Nanobody designs against L-fucose mutarotase from Chloroflexota

Target sequence: MRTYGLVINLNDDPKVISEYKKFHKSVWPKVKSDIIDSGITQMKIFIFEATLFMYLEASEDFDFSLLANASKETKEWNKLMSILQVPVSSVKPGEWWHQLEKVYDLKW

Starting nanobody, numbered sequentially along the chain: EVQLVESGGGLVQTGDSLRLSCAASGSDTNDYVMAWFRQAPGKQRELVARVDDEGNTNYADFAKVRFTISRDTAKQTVYLQMSSLRPEDTAVYYCAVVVWLLGYWGQGTQVTVSS

Modelled complex:
Amino acid sequence: MRTYGLVINLNDDPKVISEYKKFHKSVWPKVKSDIIDSGITQMKIFIFEATLFMYLEASEDFDFSLLANASKETKEWNKLMSILQVPVSSVKPGEWWHQLEKVYDLKW
Amino acid sequence: EVQLVESGGGLVQTGDSLRLSCAASGSDTNDYVMAWFRQAPGKQRELVARVDDEGNTNYADFAKVRFTISRDTAKQTVYLQMSSLRPEDTAVYYCAVVVWLLGYWGQGTQVTVSS
């Protein structure tokens, strides 16, 4: 099992923050199934001010490139999310959400 | 994998116009949102404009009147027409394609507006 931490910002506007939370109260069923089918086994998104943190658990054969095979419904969802989101300034080539360095794991 | 190449930046004077281009290659980008961002020295990267696969556009407040994003799907190219340029528009302008958690970025093109 692989674990990842990722970060992105929302536009720092209370309306945007509220809209993002509202979308995630009722994530479209096809979006959920596409996430699961890609090999992601757990996804938790946390917010502090306008910064989002995502924790992922995924299967050993998971690769982020698999996310490019998304359905039409998930592409539409991601279009809506991209309106609300702003990448961090240190984003690397190939990133929209920035992958964080893991600095501690209890299992070490 | 997508490769993006920006062009059209340069040194211009206040009040001038400039057209930026971003050519995509490697994979078909027509189903995805394409966007322009900019980053001035010491500042965070910020949205300028975006265009989706249906041609719908979205602009930052500072860009709504002066800038126009457009897309040529046959050429897989997105454009940013900038008019009435001001010194505060000085930045590196980046093109991006958003693919869920992934994003593809160009190396950027410098725009410098002198007073």

Every structure and binding effect described here is predicted by computation, not measured.

Scoring of Y32R, L101N, G103T and Y104F together places the predicted binding far below the running best, here the starting design. No reliable pose emerges. In the starting binder, Tyr32 rests on target Lys75, and Gly103 and Tyr104 lie by target Gly94. Binder Leu101, in CDR3, sits among the target's Met54, Phe64, Leu67 and Trp97. Polar asparagine probably suits that hydrophobic pocket poorly, though no change is tested alone.

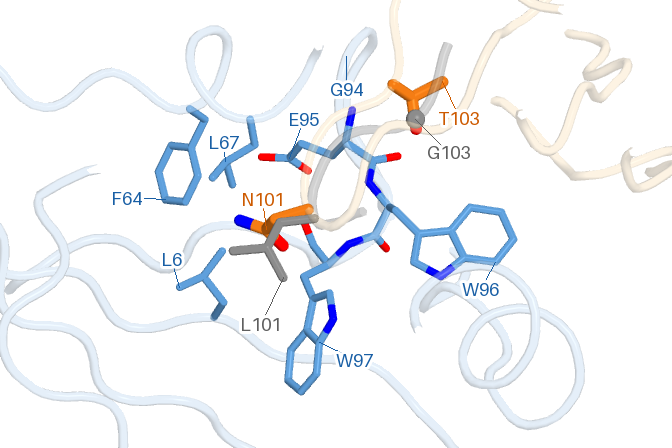
L101N and G103T near target Phe64, Leu67 and Gly94 to Trp97, with old side chains gray, new ones orange and target residues blue. The close-ups each come from a single predicted structure, whose polar contacts are dashed; the text follows the consensus of the predictions, so the two can differ.

With Y32D, the modelled complex seems about as tightly bound. The CDR1 tyrosine packs against target Lys75, whereas aspartate only grazes it despite the opposite charge. The ring appears to contribute little, and the running best stays.

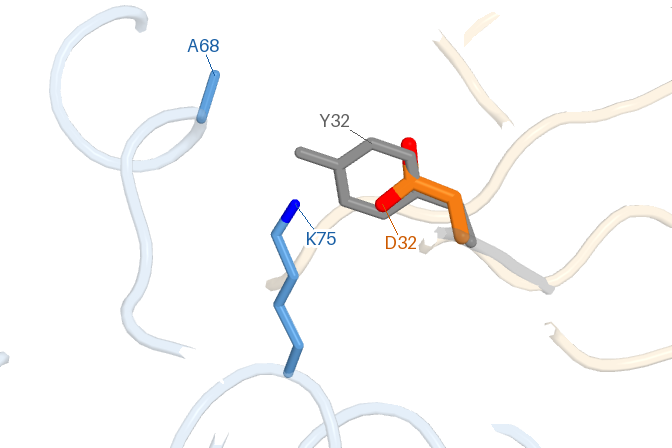
Y32D with target Ala68 and Lys75.

Per the model, combining R50K, V99Y, L101I and G103Q probably lowers affinity. The binder's placement becomes uncertain. Beforehand, its Arg50 hydrogen-bonds to target Ser82, its Val99 touches target Ala68, and its Gly103 pairs backbone to backbone with target Gly94 and Glu95. Lysine offers fewer hydrogen-bonding groups, and the other changes add bulk or reshape the pocket residue, so any could be responsible.

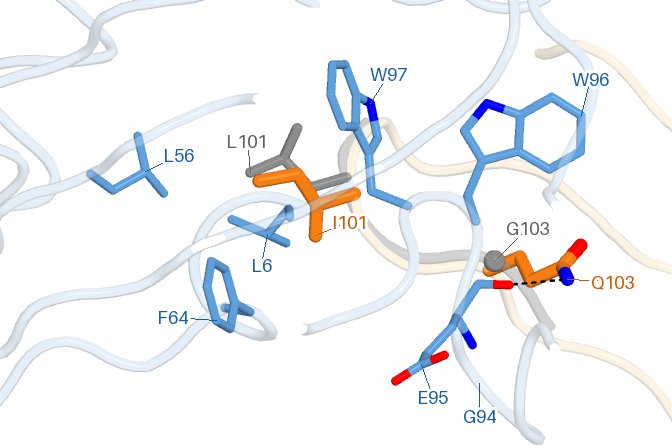
L101I and G103Q with target Phe64 and Gly94 to Trp97.

Relative to the running best, V33A, V98T and G103M make a much poorer predicted binder, again without a dependable pose. The valines they replace pack on target Lys79 and Trp96, respectively. A side chain at binder position 103 may crowd the backbone pairing, but every design that replaces this glycine has other changes too.

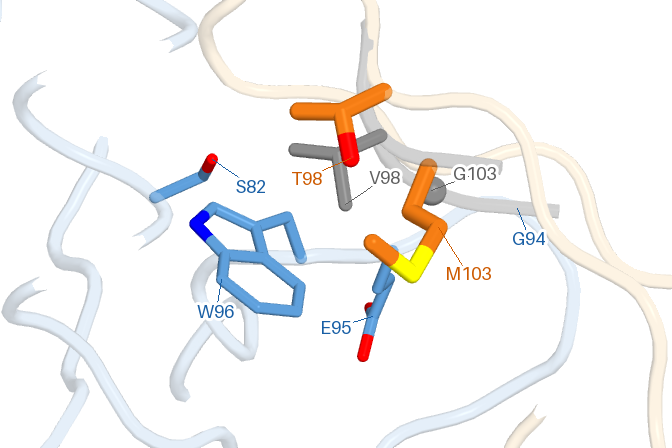
G103M and V98T with target Ser82, Gly94, Glu95 and Trp96.

Once V98A, W100G and L101F are introduced, the predicted interaction strengthens, and this becomes the running best. Binder Ala98 still meets target Trp96. Glycine gives up the tryptophan's broad contact around target Leu67, Thr74 and Asn78. Binder Phe101 keeps leucine's pocket contacts and backbone bonds to target Trp96 and Trp97, and also reaches target Met43. Elsewhere, binder Arg45 gains a backbone hydrogen bond to target Ser89, while binder Asp52 loses its salt bridge to target Lys79. A fuller pocket may help, but the credit belongs to the set.

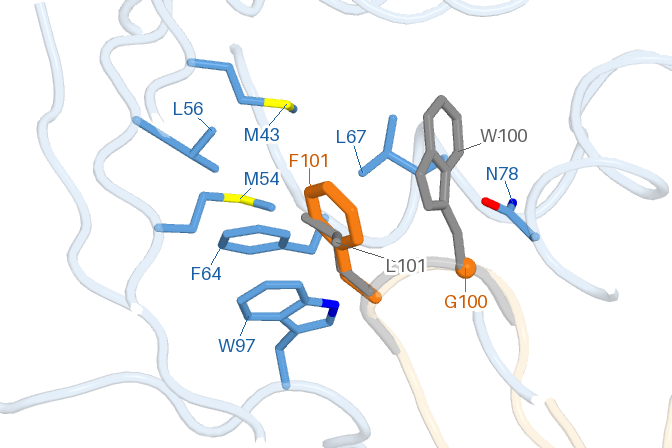
L101F and W100G with target Met43, Met54, Phe64, Leu67, Asn78 and Trp97.

Scoring of F101Q places its predicted binding below the running best. Glutamine preserves the backbone bonds and the contact with target Trp97, but loses target Met43, Met54, Phe64 and Leu67. This suggests that the pocket needs a hydrophobic side chain in addition to the backbone pairing.

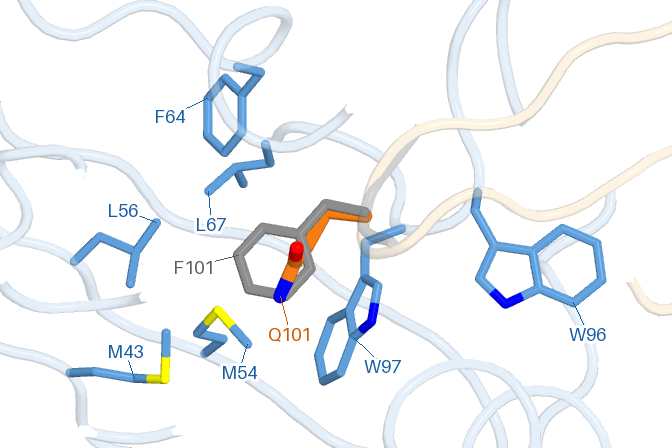
F101Q with target Met43, Met54, Phe64, Leu67, Trp96 and Trp97.

With D52Q, the modelled complex seems more tightly bound, and the change is kept. The CDR2 aspartate is by now only brushing target Lys79. Longer, neutral glutamine packs on Ile83 of a target helix, plausibly trading an idle charge for useful contact.

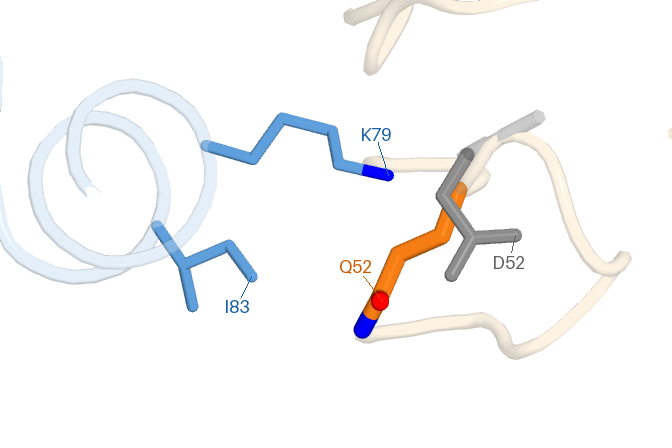
D52Q with target Lys79 and Ile83.

Per the model, D53N, V99N, G100L and F101L together probably leave affinity about the same, so the running best stands. Binder Asn53 forfeits the salt bridge to target Lys79. Binder Asn99 hydrogen-bonds to target Ala68 and Asn78, and binder Leu100 packs against target Leu67, Thr74 and Asn78. At binder position 101, leucine touches the same pocket residues as phenylalanine, which no longer reaches target Met43. Gains and losses may cancel.

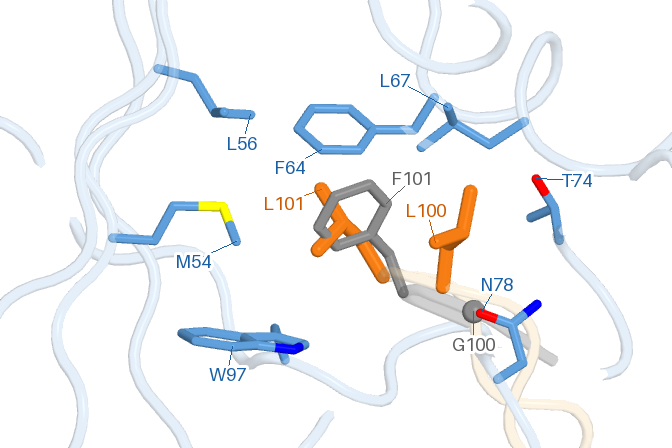
F101L and G100L with target Met54, Phe64, Leu67, Thr74, Asn78 and Trp97.

Relative to the running best, G100E makes a far poorer predicted binder. Where glycine makes little contact, glutamate packs on target Leu67 and Asn78 and hydrogen-bonds to the latter. Since uncharged tryptophan and leucine are accommodated here in other designs, the likely cost is partly burying a charge beside the target leucine.

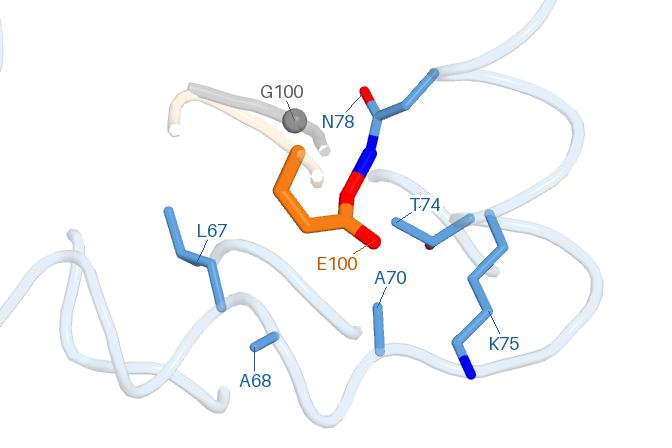
G100E with target Leu67, Ala68, Thr74, Lys75 and Asn78.

Once R50E is introduced, the predicted interaction weakens sharply. The CDR2 arginine packs on target Ile83 and hydrogen-bonds to the backbone of target Ser82, Ile83 and Gln85, where a helix ends. Exposed carbonyls at such a site suit a positive hydrogen-bond donor. Glutamate is shorter and negative, and hardly makes contact.

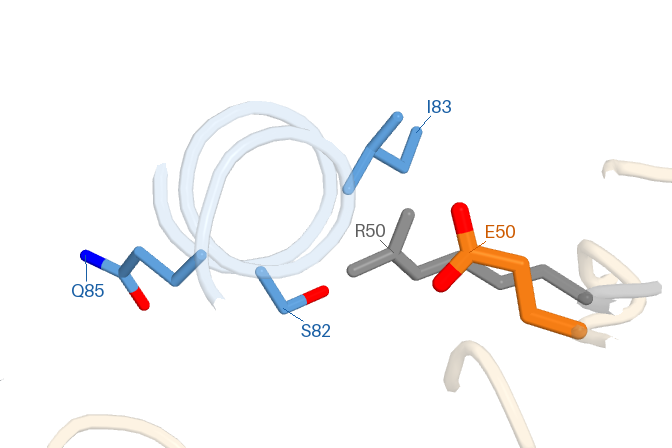
R50E with target Ser82, Ile83 and Gln85.

Scoring of E54D places its predicted binding roughly level with the running best. Neither acid at this CDR2 position holds a steady contact with the target, and the change is set aside.

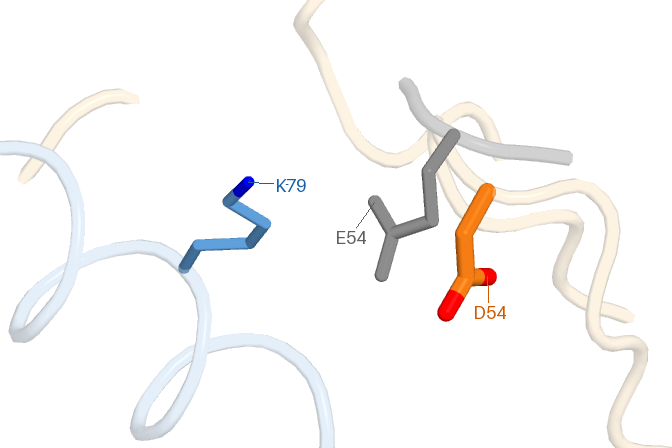
E54D with target Lys79.

With D31T, V33W, D53L and L102I, the modelled complex seems far more loosely bound, and its pose is unreliable. The set removes the salt bridges from binder Asp31 and Asp53 to target Lys75 and Lys79. It also puts a large ring where valine meets target Lys79 and reshapes the side chain lying on target Phe64 and Ser65. These effects cannot be separated.

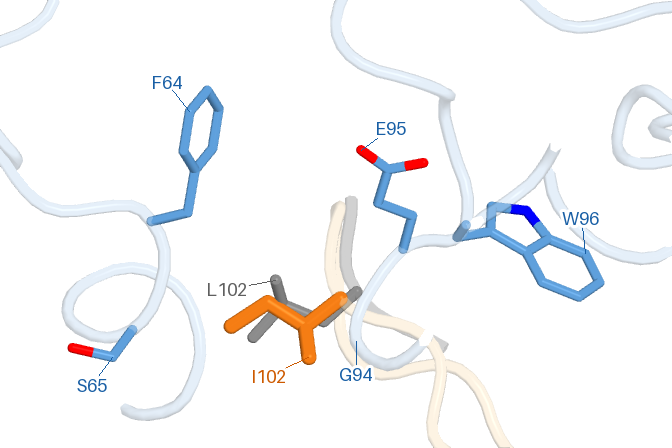
L102I with target Phe64, Ser65 and Gly94 to Trp96.

Per the model, D31F probably lowers affinity a great deal. The CDR1 salt bridge to target Lys75 goes, and in this design the ring finds no lasting contact to replace it. Binder Glu54 picks up a salt bridge to target Lys79, while the framework's Gln44 and Arg45 lose their hydrogen bonds to target Ser89, hinting that the binder shifts.

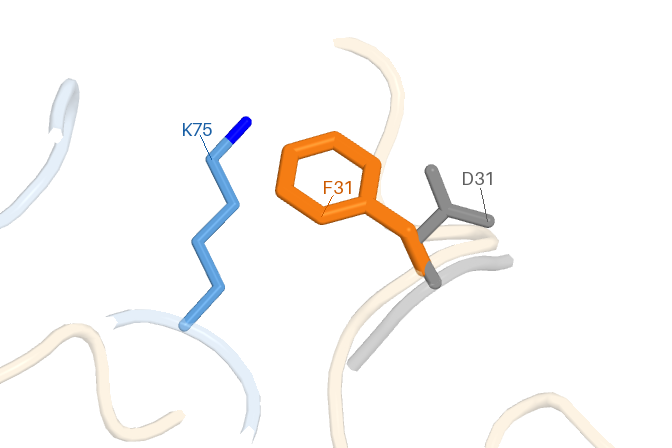
D31F with target Lys75.

Relative to the running best, V33T makes a poorer predicted binder. Valine packs on target Lys79, but threonine, similar in size, only skims target Lys79 and Ser82. A hydroxyl is probably a poor substitute for a methyl against the lysine's hydrocarbon stem. Here too, binder Glu54 pairs with target Lys79 and binder Gln44 loses its bond to target Ser89.

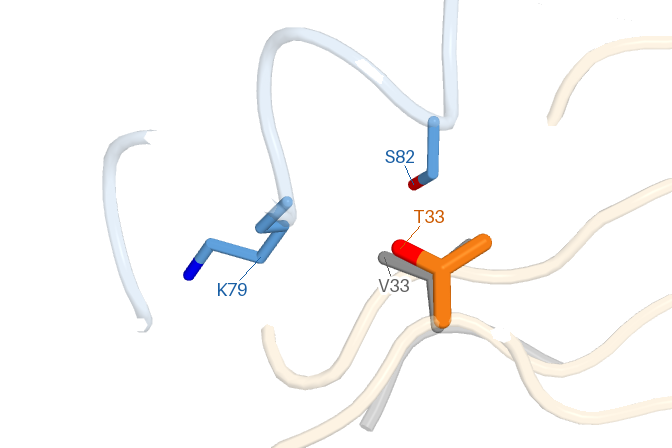
V33T with target Lys79 and Ser82.

Once T57A is introduced, the predicted interaction persists essentially unaltered. Neither side chain at this CDR2 position steadily touches the target. Contacts shift elsewhere, including a new hydrogen bond from binder Arg50 to target Asn11, but the running best stays.

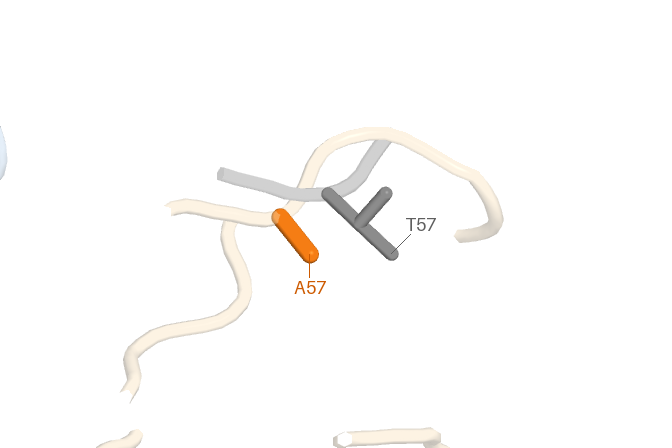
T57A, with no target residue near enough to draw.

Scoring of T29V, D31F, E54D and T57A together places the predicted binding above the running best, and all are carried forward. Binder Phe31 now lies across target Lys75, Glu76 and Lys79 in place of the salt bridge, and binder Arg50 again bonds to target Asn11. The other changed residues make no steady contact. Since D31F alone fares badly, its value depends on its companions. Perhaps shorter Asp54 in the binder leaves target Lys79 free for the ring, or Val29 adjusts CDR1, but the contacts do not settle this.

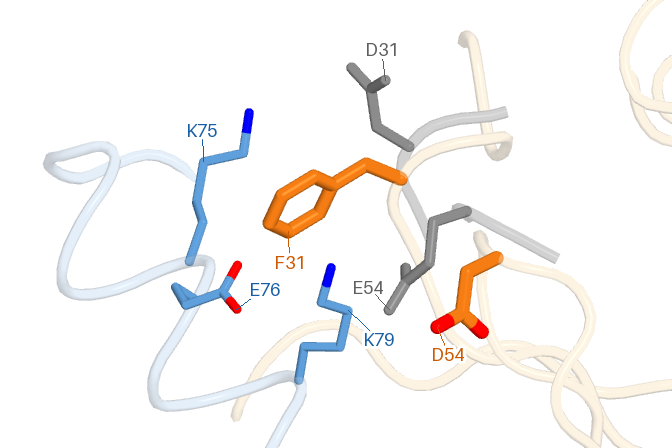
D31F and E54D with target Lys75, Glu76 and Lys79.

With F31W, A98I, F101Y and L102P, the modelled complex seems much more loosely bound and has no trustworthy pose. The larger side chains may crowd target Lys75 and Trp96, and tyrosine brings a hydroxyl to the hydrophobic pocket. Proline could distort CDR3 between its backbone-paired residues. Which of these matters is unresolved.

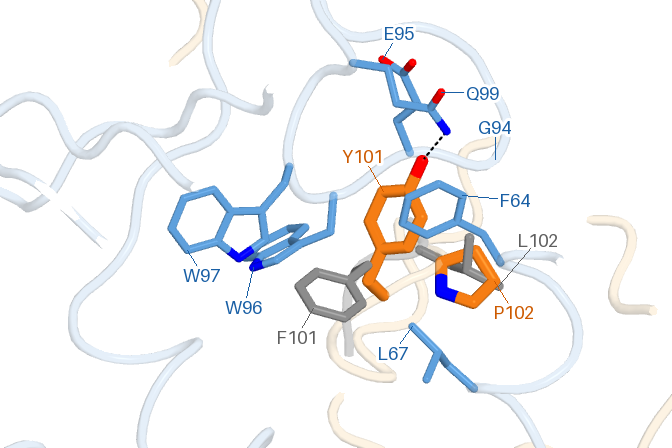
F101Y and L102P with target Phe64, Leu67 and Gly94 to Trp97.

Per the model, F31T, V33A, D53Q and A98T together probably cut affinity steeply. No convincing pose remains. The first three strip a ring, a hydrophobic contact and a salt bridge from around target Lys79, and the last puts a polar group by target Trp96. Losing so much on one helix is a plausible cause.

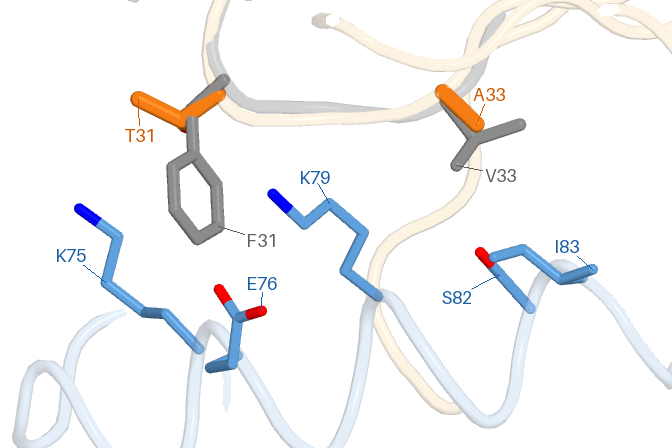
F31T and V33A laid onto the earlier design's pose, with target Lys75, Glu76, Lys79, Ser82 and Ile83.

The best design overall carries T29V, D31F, D52Q, E54D, T57A, V98A, W100G and L101F. It has a confidently modelled interface and is predicted to bind far better than the start.

Final sequence: EVQLVESGGGLVQTGDSLRLSCAASGSDVNFYVMAWFRQAPGKQRELVARVQDDGNANYADFAKVRFTISRDTAKQTVYLQMSSLRPEDTAVYYCAVAVGFLGYWGQGTQVTVSS

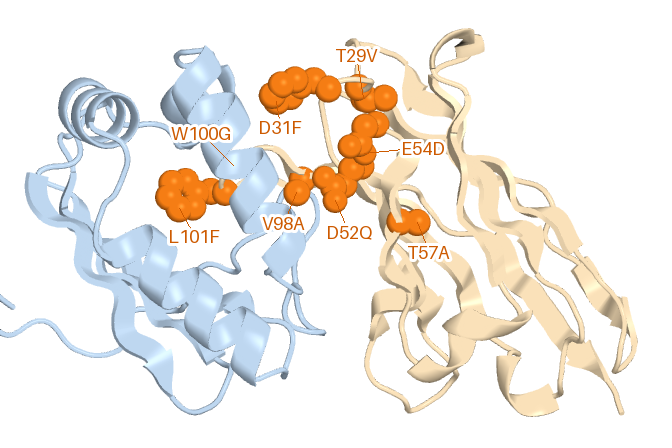
The final complex, with the target pale blue, the binder pale orange and side chains that differ from the start as orange spheres.

Against this target, the predictions favor phenylalanine or leucine at binder position 101, in the pocket of target Met54, Phe64, Leu67 and Trp97. They favor keeping CDR3's backbone paired with the target's Gly94 to Trp97 stretch, with glycine at 103, a small nonpolar residue at 98 and an uncharged one at 100. The binder's framework residues Phe37 and Trp105, never varied, cover target Pro87 and Trp96.

Along the target's Lys75 to Ile83 surface, the favored binder residues are Arg50 for backbone hydrogen bonds, Gln52 and Val33 for packing and, less certainly, Asp53 for its salt bridge. Binder Phe31 is favored only in the company of T29V, E54D and T57A, and otherwise aspartate does better. The predictions argue against acids at binder positions 50 and 100, and against polar side chains at 33 and 101.